Shaping a nanobody against a phage ABA sandwich domain

The starting design is a 125-residue nanobody that rests its CDR2 and CDR3 loops on the strands and nearby loops of its target, a phage ABA sandwich domain-containing protein from Rufibacter. Every structure here is computed, and every verdict on binding is drawn from those models, with nothing measured.

Target sequence: MMAFEFFLGGYGRSNFWVRLQDGYLHCAEGMGPYVEQEKTVSITDRPVWQNLVVFLENCRWKKKYVEMICDGTQWELNWQTPQQKLKSYGSNHYPADFDQFLILLNACLLEAGFTINQ

Starting nanobody: EVQLVESGGGLVEAGGSLRLSCVASGLTDEIKAMAWFRQVPGQEREFVSHIYIRFNFIYYADSVKGRFTISRDNAKNAMYLQMNELKPDDTAVYYCAAVTSIIYRILDPKSYSFWGQGTQVTVSS

Here is the predicted structure of the unmutated complex.
Amino acid sequence: MMAFEFFLGGYGRSNFWVRLQDGYLHCAEGMGPYVEQEKTVSITDRPVWQNLVVFLENCRWKKKYVEMICDGTQWELNWQTPQQKLKSYGSNHYPADFDQFLILLNACLLEAGFTINQ
Amino acid sequence: EVQLVESGGGLVEAGGSLRLSCVASGLTDEIKAMAWFRQVPGQEREFVSHIYIRFNFIYYADSVKGRFTISRDNAKNAMYLQMNELKPDDTAVYYCAAVTSIIYRILDPKSYSFWGQGTQVTVSS
Repeated sequence: MMAFEFFLGGYGRSNFWVRLQDGYLHCAEGMGPYVEQEKTVSITDRPVWQNLVVFLENCRWKKKYVEMICDGTQWELNWQTPQQKLKSYGSNHYPADFDQFLILLNACLLEAGFTINQ
Repeated sequence: EVQLVESGGGLVEAGGSLRLSCVASGLTDEIKAMAWFRQVPGQEREFVSHIYIRFNFIYYADSVKGRFTISRDNAKNAMYLQMNELKPDDTAVYYCAAVTSIIYRILDPKSYSFWGQGTQVTVSS
């Protein structure tokens, strides 16, 4: 009963989608509405995934990080376990440790050659 | 659940305009994105336009870019499609669609969980 979904994207830039399903991270990248690359990565018994889980379990993100700007980068995180529910989103504004989150997530995606850029 | 109802279709001469509406009801707070698709009989549904509800960022199919404008009225839970410079090739049943997950394929009808009944647009030459 562990759920993980992450989106980062926006107008005029690459969009990234990541979803945990059946022990795999399913990730996609594309410009606008098009998907240009899709990869899957196992999380089973992976220390890099455990590191990300520890980060998320200690995560204190607010629900909303928004600046009054029309374009730019938007992101959304859904994380849920039996013990924790975290839903956080933003537009051109980020938690202080957002870069660390991306480092940990990208470590999970590395073996597929997939990298999410802010 | 989410219910979607389209309106505004009709018969119009080439070069004319129509404005489609889609009104959402039910658990509308869970909607993440709304889209317009269209379908010619015997063909699969074709992507037209998409709007992400929370951040109002928008995509269009290349065939309608510059002629169609999607917009939303947050207070009324409504989405609109302003269709200008209509061509006979735009003739189709237009469907409103919605999704409640942040992970979906914008162009793929199978990613959308909720659909309206459709509204016919017919463009005569």

Residues are numbered sequentially along each chain, not by an antibody scheme. The nanobody's K32, in CDR1, joins Y52 and R54 of CDR2 around the target's E76. The rest of the CDR2 contact is aromatic, while CDR3 runs from the target's E5 past W17 to the loop holding P33 and Y34. Each trial changes the incumbent, the best design so far.

What does R105N do to a CDR3 arginine that lies against the target's V35 and forms a salt bridge with E38? It gives a better predicted binder, which becomes the incumbent. The asparagine only grazes those residues, but the binder's I103 gains a backbone hydrogen bond to target W17, and its Y104 settles against W17 and A28. That resettling may outweigh the lost salt bridge and a few contacts lost nearby.

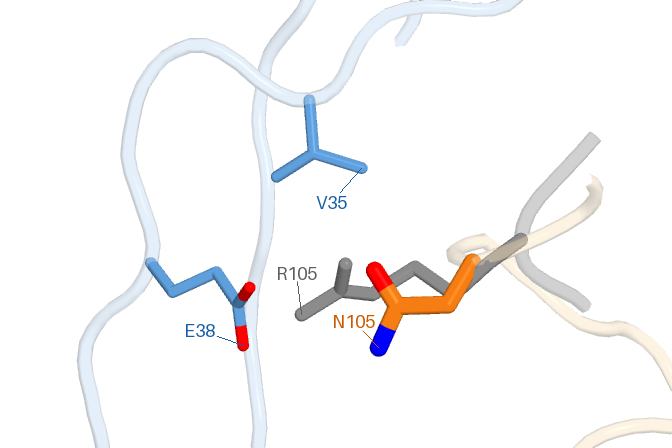
R105N beside target V35 and E38, with the old side chain gray, the new one orange and target residues blue. These views use one predicted model apiece and draw its polar contacts as dashes; the discussion ignores those that don't recur across predictions.

Next door but one, I103 now holds the target's W17 through its backbone, so how does the polar change I103N fare? The result is a poorer predicted binder and is dropped. The hydrogen bond survives, but the binder's Y104 leaves target V35. Isoleucine may help position its neighbor.

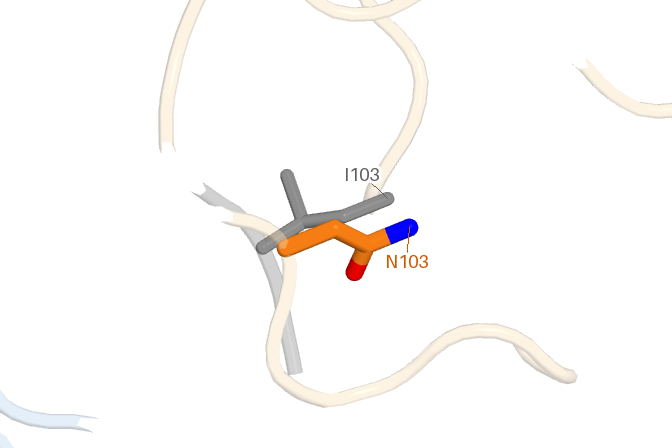
I103N, with no target residue close enough to be drawn.

What about I106V, which shortens a CDR3 side chain resting on the target's P33? Predicted binding is about the same, and I106 stays. Valine still reaches the proline, so the extra carbon seems to add little.

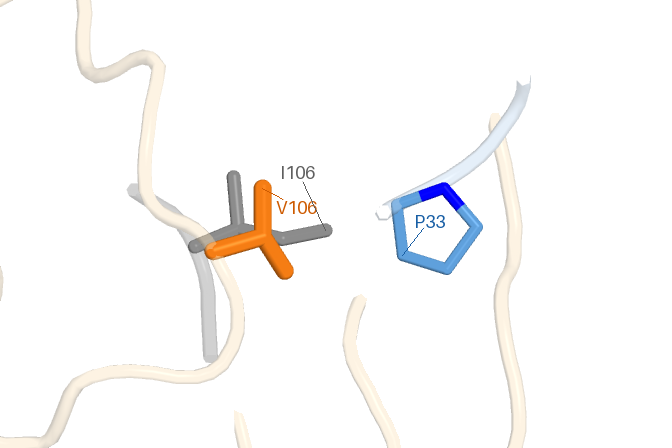
I106V beside target P33.

Can L107Y put a ring where a CDR3 leucine meets the target's Y34? This is a far poorer predicted binder, and the incumbent stands. The model cannot place it on the target with confidence, leaving no contacts to read. Tyrosine may be too long or rigid for this spot.

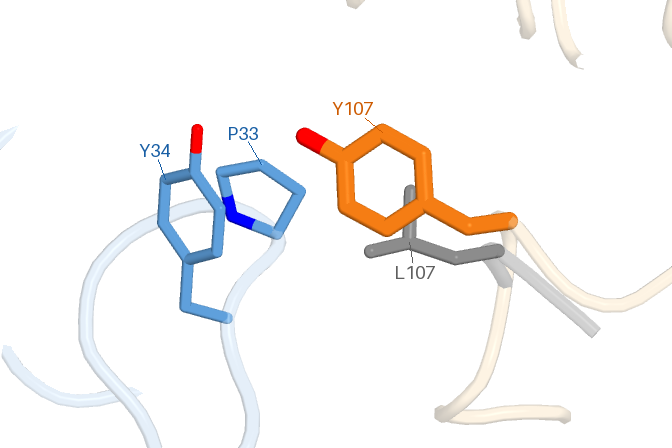
L107Y beside target P33 and Y34.

How does I103L, a change of shape alone, treat the residue whose backbone bonds to target W17? It too makes a poorer predicted binder and is set aside. The bond persists, but binder Y104 again leaves V35, and binder N56 loses a backbone hydrogen bond to target Y11. Being hydrophobic is apparently not enough here.

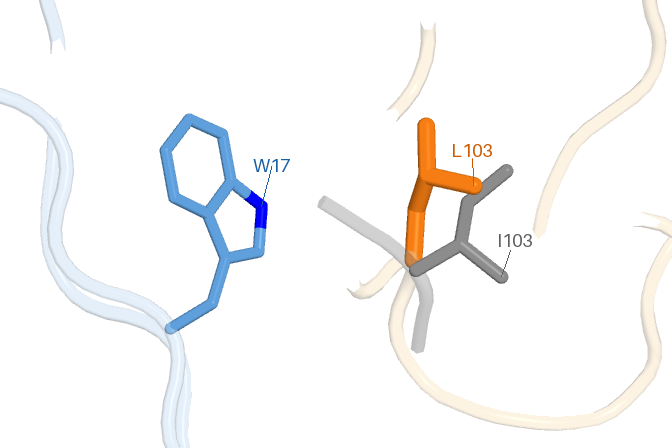
I103L beside target W17.

What happens with Y52R+S101T, when Y52 touches the target's F7 and hydrogen-bonds to E76, and S101 just brushes E5? The pair yields a poorer predicted binder, so neither is kept. Arginine keeps F7 and forms a salt bridge with E76, while threonine remains marginal. A third positive charge around one glutamate may be too much, though either change could be responsible.

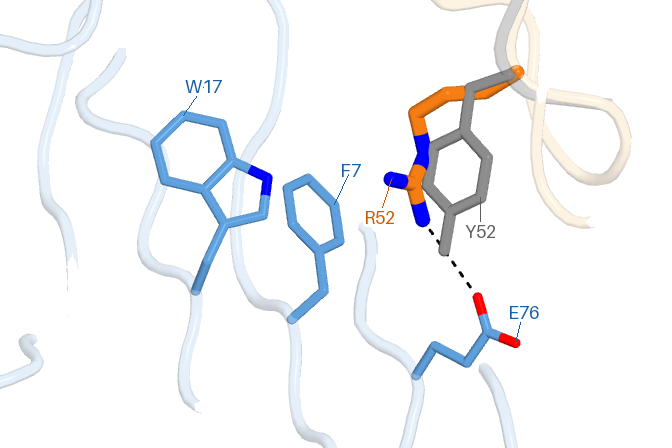
Y52R beside target F7, W17 and E76.

With N105 hardly reaching the target's V35 and E38, what comes of N105V? The design is a far poorer predicted binder and is discarded. No reliable pose emerges. Valine branches right next to the backbone, unlike arginine or asparagine, and might disturb the loop's shape.

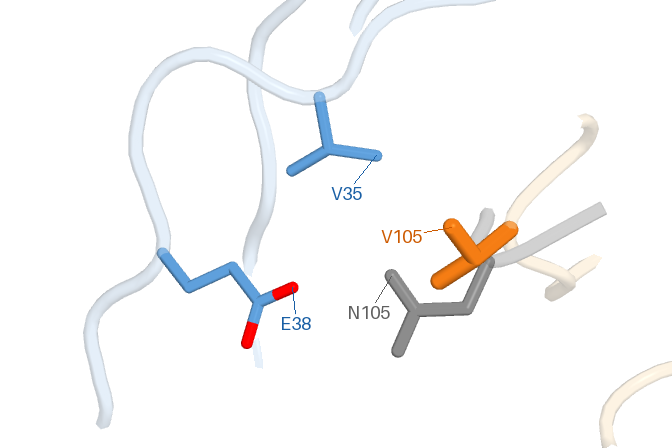
N105V beside target V35 and E38.

What does I103W+Y104Q do, given I103's backbone bond to target W17 and Y104's spread over W17, A28, V35 and E38? A better predicted binder results, and both changes enter the incumbent. Tryptophan only skims W17 and R19, glutamine keeps W17 alone, and binder L107 picks up target P33. These sparse contacts do not explain the gain, and this trial cannot divide the credit.

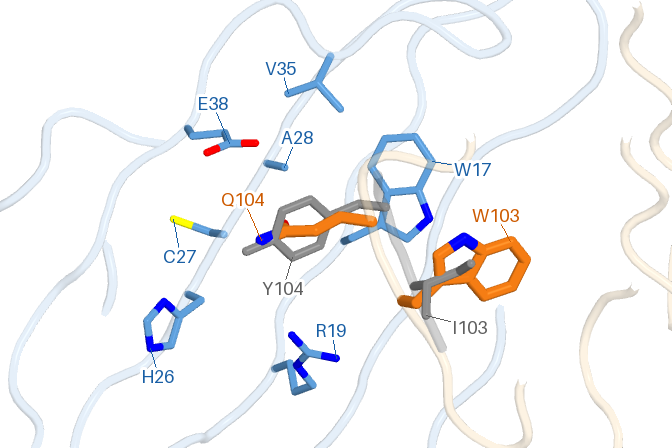
I103W+Y104Q among target W17, R19, H26, C27, A28, V35 and E38.

In CDR2, R54 forms a salt bridge with the target's E76 and leans on Y89, while Y59 covers G32 and P33, so how does R54K+Y59I compare? It is a poorer predicted binder and goes no further. Both new residues keep those partners, although lysine lies less closely against E76, and binder F57 shifts from target Q74 to N15. The lost packing may matter, but the changes are confounded.

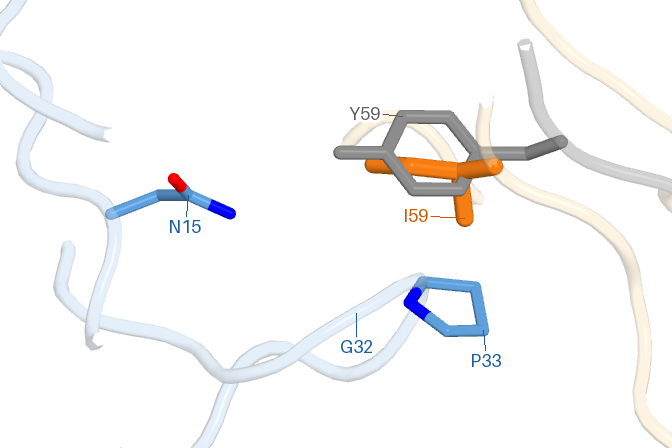
Y59I beside target N15, G32 and P33.

What if R54M+S101F removes the charge facing target E76 and enlarges a serine that scarcely meets E5 and R19? Predicted binding comes out about level, and the incumbent remains. Methionine lies against E76 and Y89, phenylalanine reaches R19, and binder K32 ends up near the target's like-charged K87. Packing may substitute for the salt bridge, or the changes may cancel.

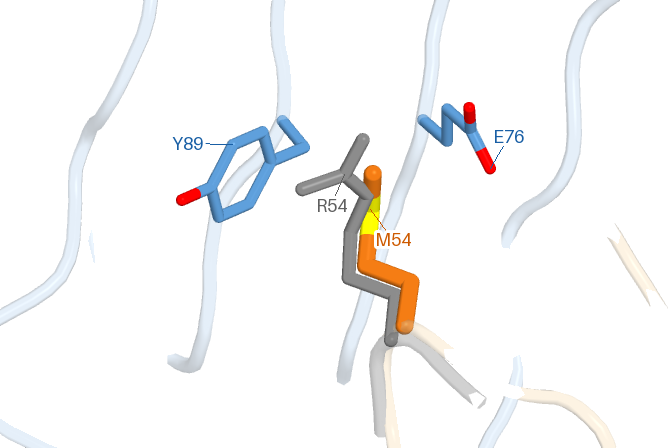
R54M beside target E76 and Y89.

How does K32R alter the CDR1 salt bridge to the target's E76? The arginine version is a poorer predicted binder, so lysine stays. The bridge holds, but arginine comes close to target K87, and binder Y52 loses F7. Repulsion between the positive charges is a plausible cause.

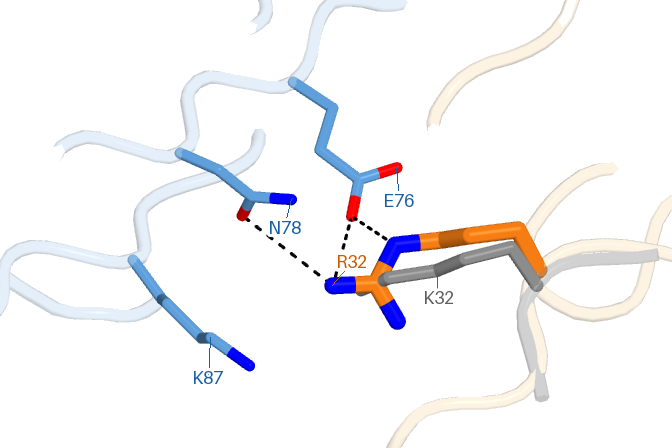
K32R beside target E76, N78 and K87.

What follows when Y52N replaces the ring that touches target F7 and hydrogen-bonds to E76? The design is neither a better nor a poorer predicted binder to any clear degree, and Y52 is retained. Asparagine makes no lasting contact, which suggests that the tyrosine's interactions are dispensable.

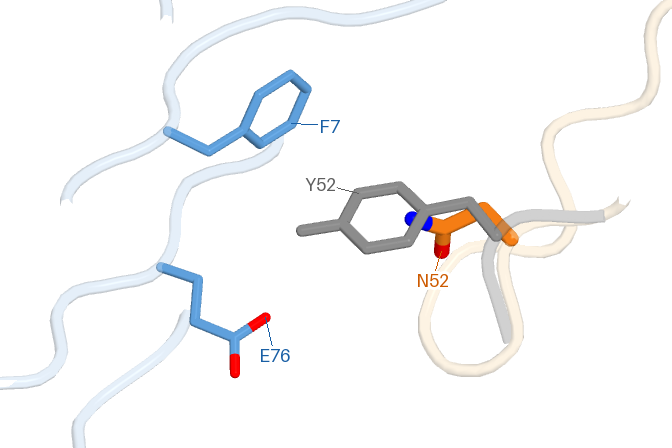
Y52N beside target F7 and E76.

Q104 rests on the target's W17, so what does Q104Y do by restoring tyrosine beside the binder's W103? It produces a poorer predicted binder, and glutamine is kept. Tyrosine hardly reaches W17, and binder Y52 and F55 both lose target F7. Glutamine therefore helps when tryptophan is present, perhaps because adjacent large rings compete for room.

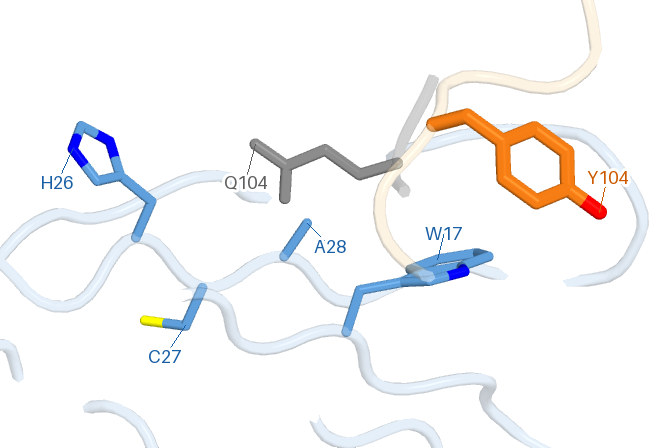
Q104Y beside target W17, H26, C27 and A28.

On its own, how does Y59I affect the contact with the target's G32 and P33? Predicted binding is essentially unchanged, and the change is not adopted. Isoleucine covers the same residues, while binder F57 again drifts toward N15. This points to R54K, alone or in combination, as the cost in the earlier pair.

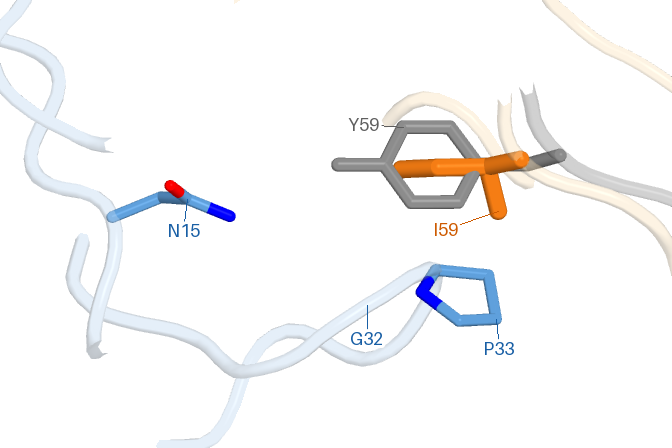
Y59I beside target N15, G32 and P33.

What does N105F make of the asparagine's faint contact with target V35 and E38? The answer is a better predicted binder and a new incumbent. The ring packs against A28, V35 and E38. Phenylalanine probably fills this partly nonpolar patch while avoiding valine's branching beside the backbone.

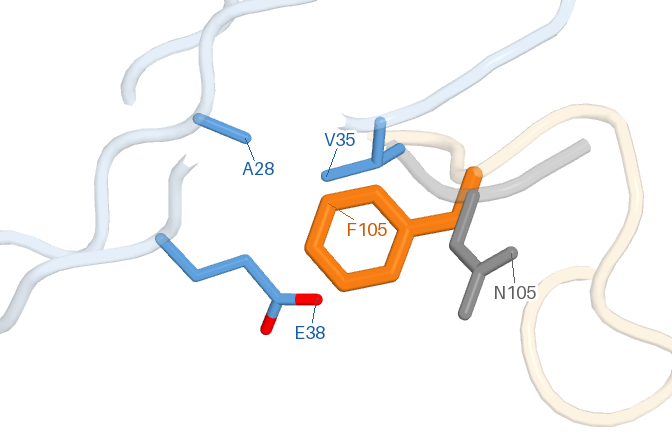
N105F beside target A28, V35 and E38.

In CDR2, F55 sits among the target's F7, Q74, W75 and Y89, so what is the effect of F55S? Serine makes a far poorer predicted binder and is rejected. The complex no longer has a trustworthy pose. A small polar group cannot replace a ring among aromatic neighbors, so F55 likely serves as an anchor.

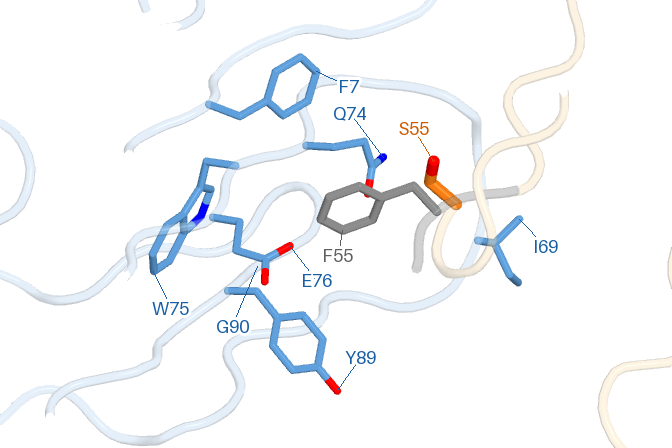
F55S among target F7, I69, Q74, W75, E76, Y89 and G90.

How does I102L play out at a CDR3 residue that bonds to target E5 through its backbone and touches E5, F7, E76 and N78? The leucine design is a better predicted binder and takes over as incumbent. It keeps the hydrogen bond and lies against E5, F6 and E76, while binder N56 loses its bond to Y11. Moving the branch outward may improve the fit against the strands, though the contacts show no obvious gain.

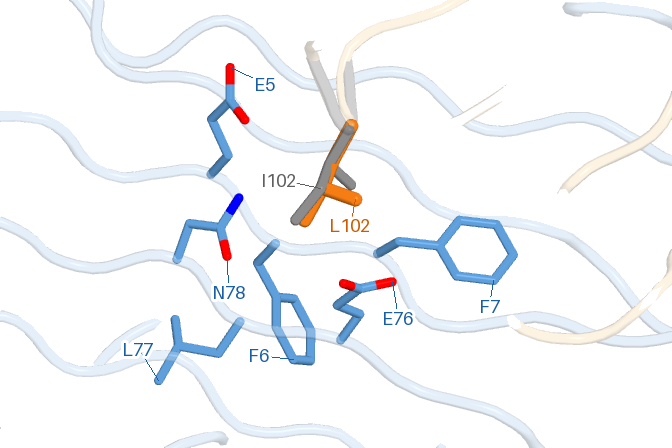
I102L among target E5, F6, F7, E76, L77 and N78.

And F57M, at a CDR2 ring that meets the target's F7, G10, Y11 and Q74? This gives a better predicted binder, and the change is carried forward. Methionine has the same partners, so the contacts offer no explanation. Its flexible chain may follow the surface more easily.

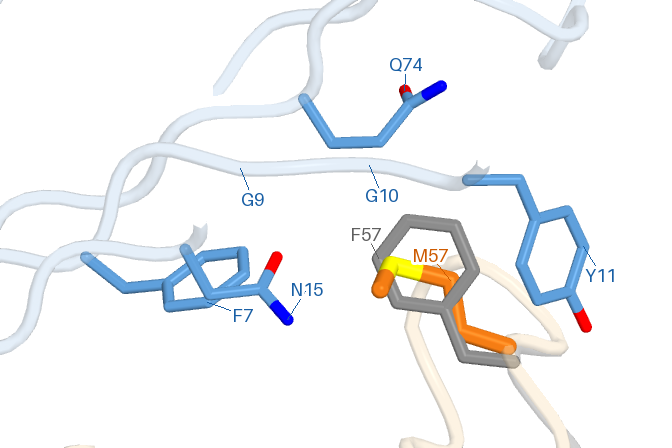
F57M among target F7, G9, G10, Y11, N15 and Q74.

The best design overall carries F57M+I102L+I103W+Y104Q+R105F and is a far better predicted binder than the start. In its confidently modelled interface, the binder's W103 lies across target W17, V18, R19, H26, C27 and A28, and Q104 supplies the backbone hydrogen bond to W17.

Final nanobody: EVQLVESGGGLVEAGGSLRLSCVASGLTDEIKAMAWFRQVPGQEREFVSHIYIRFNMIYYADSVKGRFTISRDNAKNAMYLQMNELKPDDTAVYYCAAVTSLWQFILDPKSYSFWGQGTQVTVSS

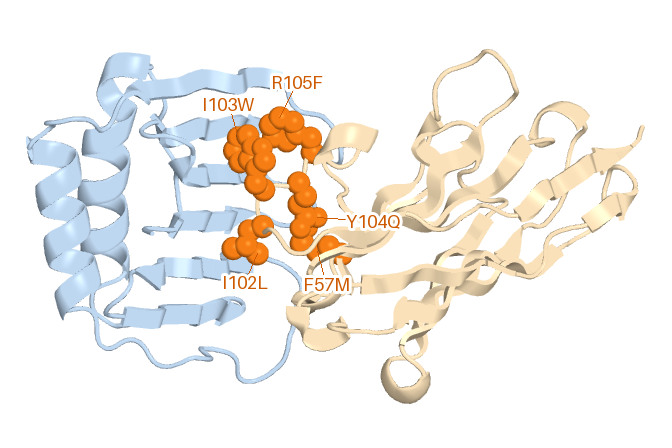
The final complex, with the target pale blue, the binder pale orange and side chains that differ from the start as orange spheres.

For this target, the predictions favor well-shaped hydrophobic side chains supported by backbone hydrogen bonds to its E5 and W17. In CDR2, they favor the F55 ring by target W75 and Y89, with flexible M57 by F7 and Y11. In CDR3, they favor L102 against the strands, W103 paired with Q104 around target W17, F105 over A28 and V35, and L107 on P33 and Y34. The binder's K32 and R54 suit target E76, while positions 52, 59 and 106 tolerate some smaller residues.

The models argue against a small polar residue at binder position 55, valine at 105, tyrosine at 107 or at 104 beside tryptophan, and asparagine or leucine at 103. Salt bridges alone are a poor guide, since predicted binding improves without the one to target E38 and falls when arginine at position 32 keeps its bridge but approaches target K87.